# Designing a minibinder for a response regulatory domain-containing protein

The target is a response regulatory domain-containing protein.

Target sequence: MSSHYRFRPIEILLVEDSPSDANLIQISFKQAKIANNLHWVEDGETALDYLLQQGDYANTPRPDLIVLDLNLPGMDGQEVLTSVKSDPTLKRIPVIVLTTSEDEEDILKSYELNANCYITKPIDIQQFMRMVQLLEEFWLAAVQLPSE

Starting binder: SDYDLIARDPAIIMVAAIMAFKKLLDKDGDIDDFLKALKKILKKDYGYSDKEAEKVVKVIKRLFDFFGAEAFEKLRKIMKEIFKGR

Structure prediction before any mutation:
């Protein structure tokens, strides 16, 4: 079972209303060593439709990873995060939360939404992807190491 | 096998590892501190049983034992640059 999924692309949902920020994140995942499919949506309502496989998204794959900008027009990114973490079918999906230069992480912790990785909006996307790259190399080595 | 959980949940384990490193940035924690934090995150935030989390931690420990302490310190420096901006 697991050997058949060893190289399956990681499905990533990016929720980001800024085309320039979305483009930088898309470029970063294109350069990643782990095969991935990145799906970009621009607002919270569309993100929830995608995650719940509703309407036009009925046949989309369930994401393995969500990258969520809290600063969204319309539905607040915090509402998206709360909806994901309160839904039994979605709550195990890890969320990387993109915050502003404000101390948004502490605000979310006060609402007990601290079960996610928080990253201040990208000053250096290449350093972020290098970190992911190093974790990927350890990951790939782990699946290739013999059991002892 | 011990690797079944890693193959099942690669994104969870990568994100949990990033979270564990972030918790230790101000504390100069070592590899054992990292593994303890990783175990707690997997159990508390991702619903792993104690045995499941222990299996993942054991594999990650073997990785760092194989690559040596220099690999852990290199990764810690990268995390400081990303999260502390230094």
């Amino acid at each position: 079972m697991s050997s058949h999924y060893r190289f399956r692309p990681i499905e990533i949902l990016l929720v980001e209303d800024s085309p320039s920020d979305a483009n930088l994140i898309q470029i970063s995942f294109k350069q990643a060593k782990i095969a991935n499919n990145l799906h970009w949506v621009e607002d919270g309502e569309t993100a929830l439709d995608y995650l719940l496989q509703q309407g036009d998204y009925a046949n989309t794959p369930r994401p393995d990873l969500i990258v969520l900008d809290l600063n969204l027009p319309g539905m607040d990114g915090q509402e998206v995060l709360t909806s994901v973490k309160s839904d039994p079918t979605l709550k195990r999906i890890p969320v990387i939360v993109l915050t502003t230069s404000e101390d948004e992480e502490d605000i979310l912790k006060s609402y007990e939404l601290n079960a996610n990785c928080y990253i201040t909006k990208p000053i250096d996307i290449q350093q972020f992807m290098r970190m992911v790259q190093l974790l990927e190399e350890f990951w790939l080595a782990a699946v290739q190491l013999p059991s002892e | 096998s011990d690797y079944d959980l890693i193959a099942r949940d690669p994104a969870i384990i990568m994100v949990a590892a990033i979270m564990a490193f972030k918790k230790l940035l101000d504390k100069d924690g070592d590899i054992d501190d990292f593994l303890k934090a990783l175990k707690k995150i997997l159990k508390k935030d991702y619903g792993y049983s104690d045995k499941e989390a222990e299996k993942v931690v054991k594999v990650i420990k073997r990785l760092f034992d194989f690559f040596g302490a220099e690999a852990f310190e290199k990764l810690r420096k990268i995390m400081k640059e990303i999260f502390k901006g230094r």

Every structure and binding outcome here comes from computation, not experiment.

## The binder's first two helices

Q: Is the Y3K, I18M variant predicted to bind less well than the starting design?

A: No, it should bind better, and it becomes the reference. In binder helix 1, Tyr3 lies against target Leu145 and Ser147, whereas Lys3 hydrogen-bonds to the backbone of Val143 and Leu145. In helix 2, Met18 keeps isoleucine's contacts with target Cys117 and Met131 but leaves Leu135. The hydrogen bonds plausibly help, though either mutation could be responsible.

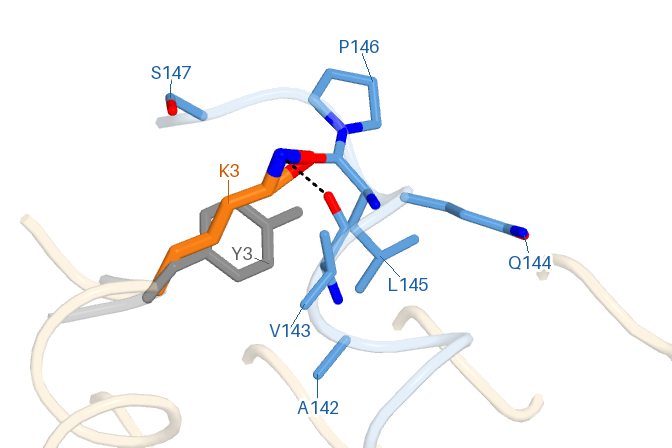
Y3K beside target Val143, Leu145 and Ser147, with the old side chain gray, the new one orange and target residues blue. Throughout, dashed lines are the polar contacts of just the one model drawn; only those that persist from model to model count as bonds in the text.

Q: Is predicted binding lost with I6L and A11P?

A: Yes, it declines. Binder Ile6 rests on target Ala142, which leucine only grazes. Pro11 keeps alanine's contact with target Asp64 and adds Ile10, but a second proline beside binder Pro10 may strain the start of helix 2.

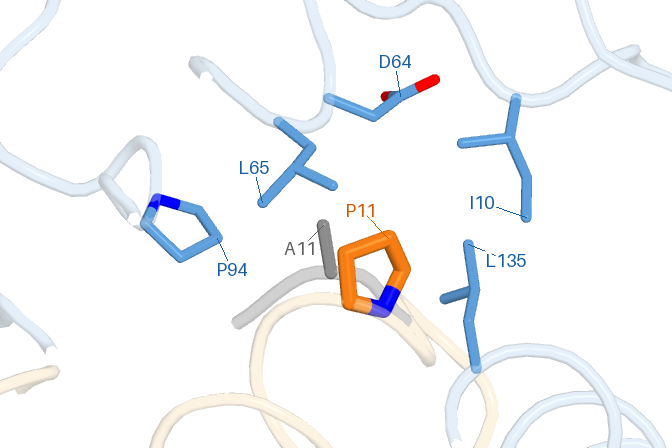
A11P near target Ile10 and Asp64.

Q: Can you tell me if K3E, I6D and L75E compromise modelled binding?

A: Yes, it is compromised, and the binder shifts position. Its Glu3 and Asp6 lose their hold on the target's C-terminal end. In helix 5, Glu75 trades leucine's packing on target Leu134 and Phe138 for a spot near the like-charged Glu137. Acids probably suit these largely nonpolar surfaces poorly.

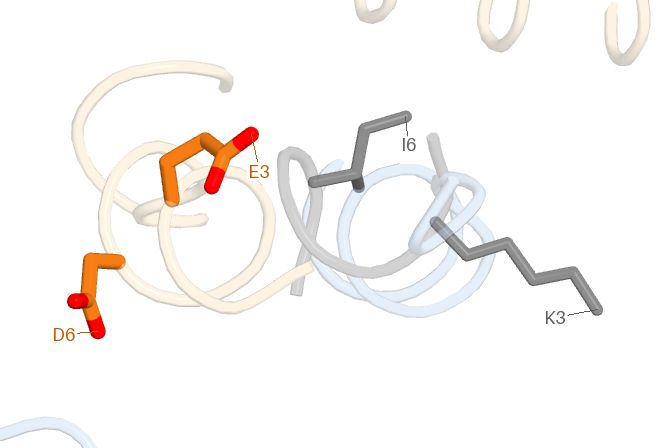
K3E and I6D, with the old binder laid onto the new pose and no target residue close enough to draw.

## Around target Phe138

Q: Should the A17T, L75M variant bind worse than the reference?

A: No, it is predicted to bind better, and both mutations carry forward. Binder Ala17 has no lasting contact, while the larger threonine reaches target Phe138. Met75 covers target Leu134 and Phe138 as leucine does, and binder Met18 now meets Leu135. Fuller coverage of this hydrophobic face may explain the gain.

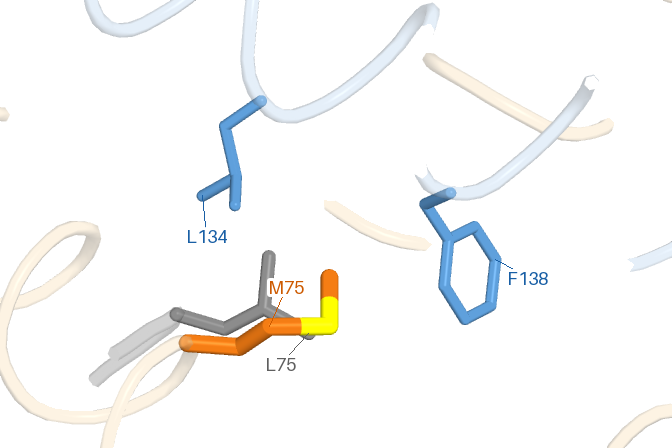
L75M beside target Leu134 and Phe138.

Q: Is the I60L, K61R variant expected to bind less well than the reference?

A: No, about as well, and the reference stays. In binder helix 4, leucine sits on target Phe138 just as isoleucine does, and neither basic residue at 61 holds a target contact. Both swaps preserve the chemistry.

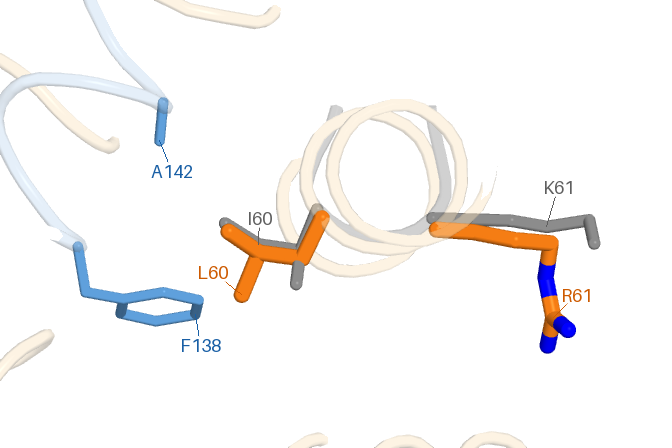
I60L and K61R, with target Phe138 and Ala142.

## The target's C-terminal end

Q: Is computed binding lost with K3M, I13T and D45E?

A: Yes, it falls sharply. Methionine's side chain cannot donate the hydrogen bonds that binder Lys3 makes, and it leaves the target. The smaller, more polar Thr13 gives up isoleucine's contact with target Trp139, while Glu45 stays on Ala115 as aspartate does. Binder Ile6 also loses its contacts, suggesting that helix 1 loosens.

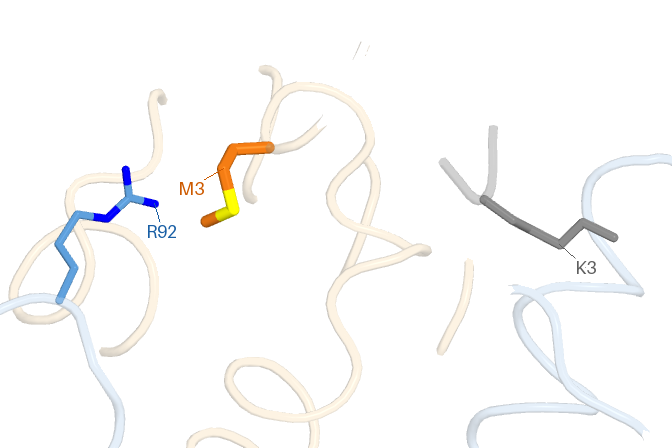
K3M, with the old binder laid onto the new pose and target Arg92 drawn.

Q: Do K3I and V59Y compromise predicted binding?

A: Yes, they do. Binder Ile3 merely brushes target Ala142 and Val143, without lysine's hydrogen bonds. In helix 4, Tyr59 turns valine's faint contact with target Ala142 and Leu145 into packing and hydrogen-bonds to the Ala142 backbone. That apparently fails to offset the losses along helix 1.

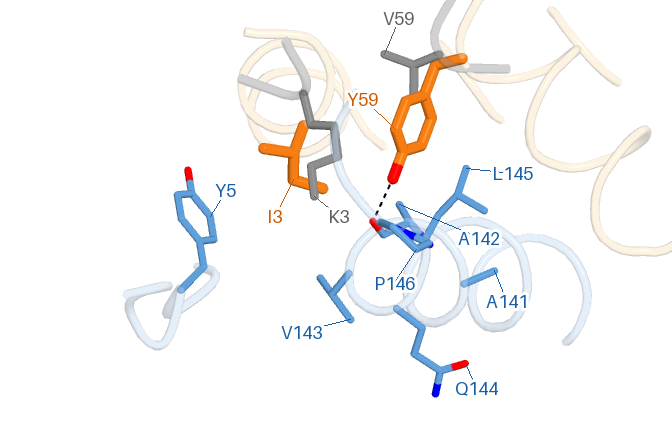
K3I and V59Y near target Ala142, Val143 and Leu145.

## Around target Pro94 and Cys117

Q: In choosing designs to keep, should we expect the I12K, V15M variant to bind worse?

A: Yes, far worse than the reference. Binder Lys12 still touches target Pro94, but puts a charge where isoleucine offers a nonpolar surface. Met15 extends beyond valine's partners, target Pro94 and Ile96, to Asn116 and Cys117. Meanwhile binder Ile6 and Met18 lose contacts, so the added length may disturb how the binder sits.

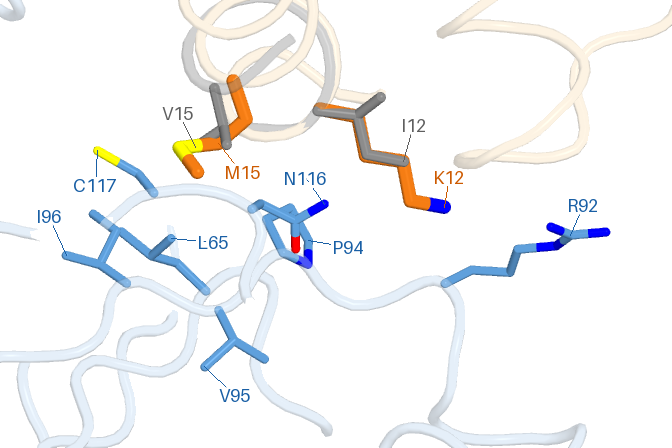
V15M and I12K near target Pro94, Ile96, Asn116 and Cys117.

Q: Is the D4H, F83Q, R86F variant predicted to bind less well than the reference?

A: Yes, much less well. Binder Phe83 lies on target Cys117, whereas polar glutamine only skims Tyr118 and Ile119. His4 drops aspartate's faint contact with target Tyr5, and the terminal Phe86 finds Asp124, where arginine has no steady partner. Losing the aromatic packing at 83 seems the likeliest cost.

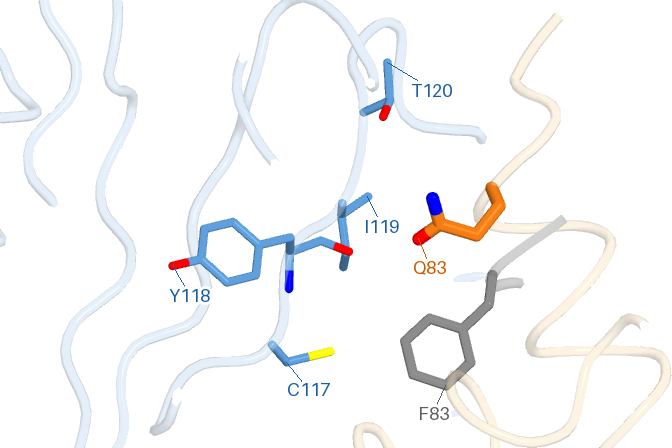
F83Q beside target Cys117, Tyr118 and Ile119.

## Binder helices 1, 2 and 5

Q: Is modelled binding lost with K3E and M18I?

A: Yes, it declines steeply. Binder Glu3 only grazes the target's tail, and a carboxylate cannot replace lysine as a donor to backbone carbonyls. Binder Ile6 loses its contacts too. Ile18 touches the same target residues as methionine (Cys117, Met131 and Leu135), so the visible damage is in helix 1.

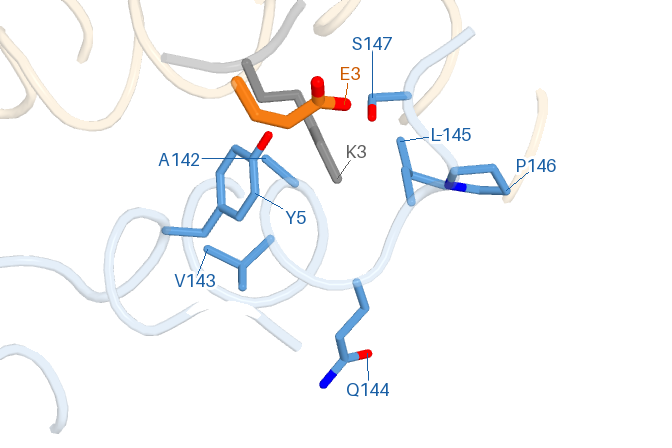
K3E near target Ala142, Leu145, Pro146 and Ser147.

Q: Can you tell me if I6A, I78D and M79L compromise expected binding?

A: Yes, severely. Binder Ile6 packs against target Ala142 and Val143, with a backbone hydrogen bond to Trp139; alanine keeps none of this, and Lys3's hydrogen bonds go as well. Asp78 loses most of isoleucine's contact with target Arg130 and Leu134, and Leu79 meets Leu134 instead of methionine's partner, Leu135. Two hydrophobic patches probably weaken together.

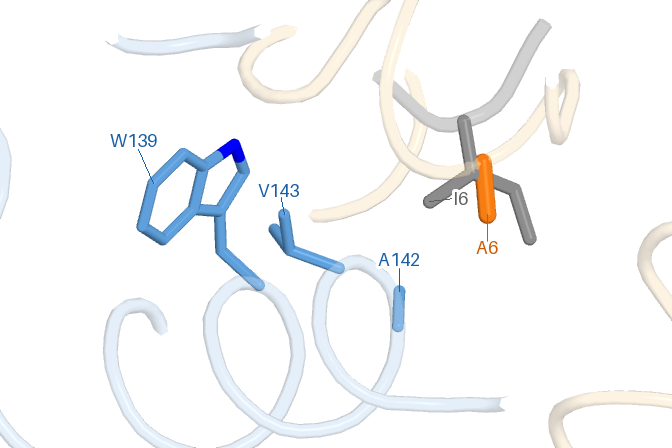
I6A beside target Trp139, Ala142 and Val143.

Q: Should the P10V, M18W variant bind worse than the reference?

A: Yes, the prediction is far worse. Binder Pro10 nestles against target Ile10 and Trp139, while valine just brushes Ile34. Trp18 keeps target Cys117 and Met131 but misses Leu135. Its rigid ring may be too bulky here, though losing the proline could matter as much.

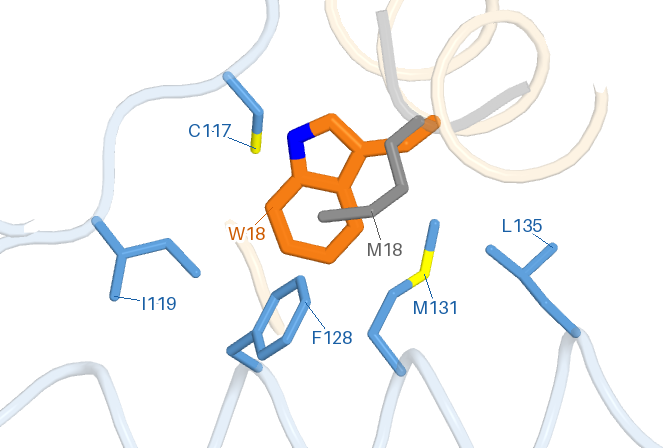
M18W among target Cys117, Met131 and Leu135.

Q: Is the D2E, M75L variant computed to bind less well than the reference?

A: Yes, less well. Binder Glu2 loses aspartate's hydrogen bond to target Ser147. Leu75 keeps target Leu134 but lacks methionine's contact with Phe138. Leucine reaches both in an earlier design, so methionine may simply span them more reliably.

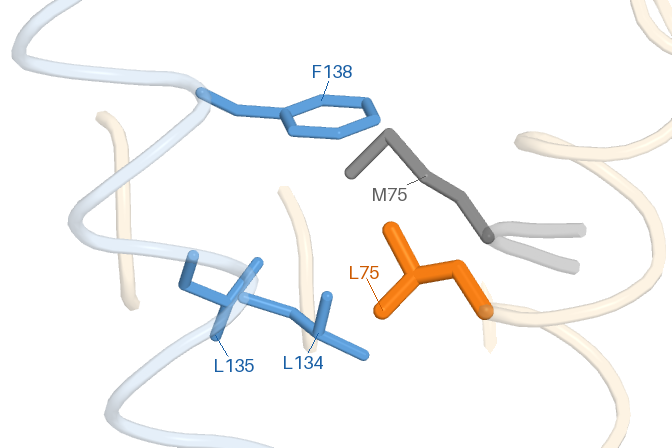
M75L beside target Leu134, Leu135 and Phe138.

Q: Is predicted binding lost with D4E, I12L and V15F?

A: Yes, it drops heavily. Binder Glu4 loses aspartate's light touch on target Tyr5, and Leu12 adds Arg92 to isoleucine's contact with Pro94. Phe15 retains valine's partners and also reaches target Leu65, Cys117 and Met131, yet helix 1 sheds contacts. As with methionine, bulk at 15 may unseat the binder, although position 12 changes in both variants.

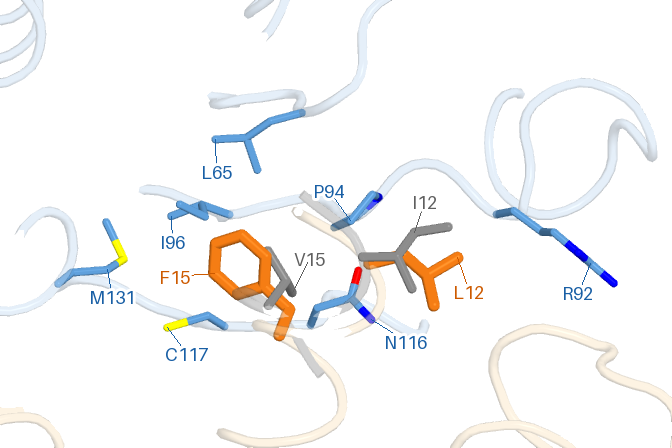
V15F and I12L near target Leu65, Arg92, Pro94, Ile96 and Cys117.

## Target Leu134 and Arg92

Q: Do A71F, I78V and E81N compromise modelled binding?

A: They don't; they strengthen it, and this variant becomes the reference. In binder helix 5, Phe71 reaches target Leu134 and Phe138, where alanine has no lasting contact. Val78 keeps isoleucine's partners, target Arg130 and Leu134, and adds Met131. Asn81 rests on target Gln127, giving up glutamate's backbone hydrogen bond there and its salt bridge with Arg130. The added hydrophobic packing plausibly outweighs those losses.

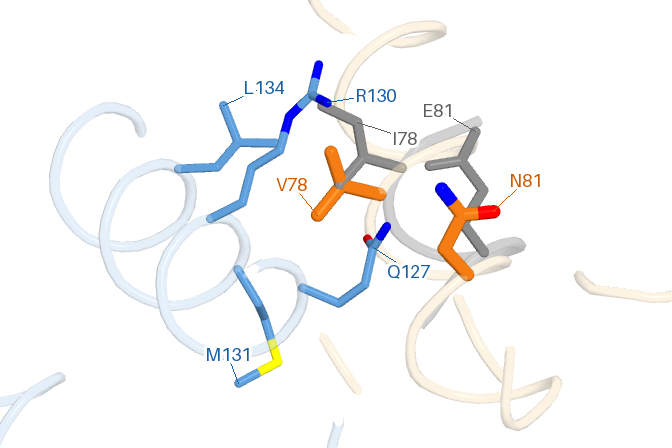
I78V and E81N near target Gln127, Arg130, Met131 and Leu134.

Q: Should we expect the Y46I, F83V variant to bind worse than the reference?

A: Yes, far worse. In binder helix 3, Tyr46 packs against target Arg92 and Pro94 and makes a backbone hydrogen bond to Arg92; isoleucine only skims Arg92 and Asn116. Val83 loses phenylalanine's contact with target Cys117. Both replacements are hydrophobic, but probably too short to stand in for the rings.

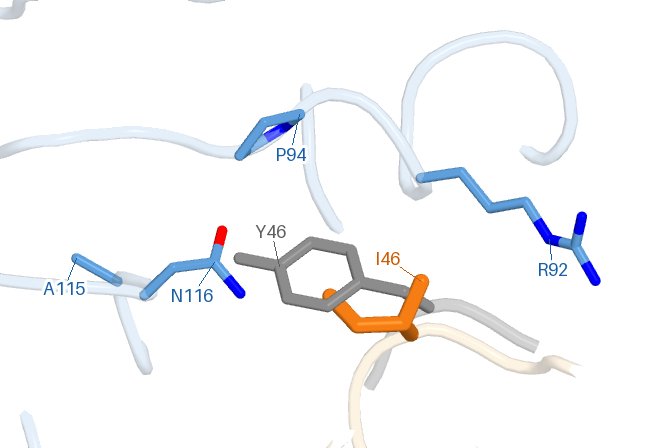
Y46I near target Arg92, Pro94 and Asn116.

## The whole interface

The best design carries Y3K, A17T, I18M, A71F, L75M, I78V and E81N. It is predicted to bind far better than the starting design, with a confidently modelled interface.

Final binder: SDKDLIARDPAIIMVATMMAFKKLLDKDGDIDDFLKALKKILKKDYGYSDKEAEKVVKVIKRLFDFFGAEFFEKMRKVMKNIFKGR

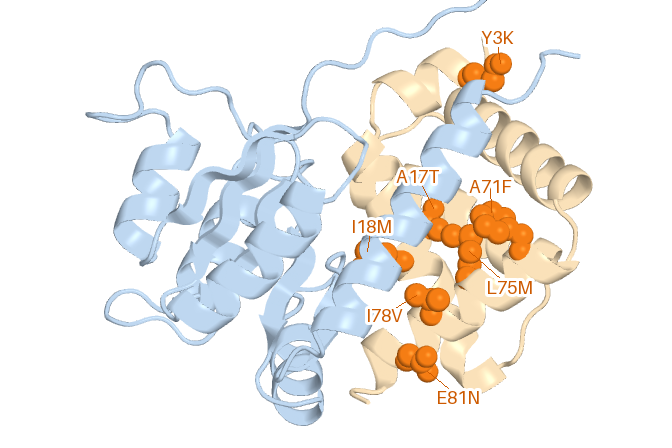
The final complex, with the target pale blue, the binder pale orange and side chains that differ from the start as orange spheres.

Since every variant combines mutations, preferences at single positions remain inferences. The predictions favor broad hydrophobic coverage of target Met131, Leu134, Leu135 and Phe138, supplied by binder Thr17, Met18, Phe71, Met75, Val78 and Met79. At the target's C-terminal end, they favor binder Lys3 as a hydrogen-bond donor to the backbone, with Ile6 against Ala142 and Val143. Nearby, binder Pro10 and Ile13 cover target Trp139.

Around target Pro94 and Cys117, the predictions favor branched nonpolar binder residues, Ile12 and the compact Val15, flanked by the aromatic Tyr46 and Phe83. They disfavor acids at binder positions 3, 6, 75 and 78, nonpolar replacements for Lys3, and extra bulk at 15 or 18, especially where a new local contact comes with a looser helix 1.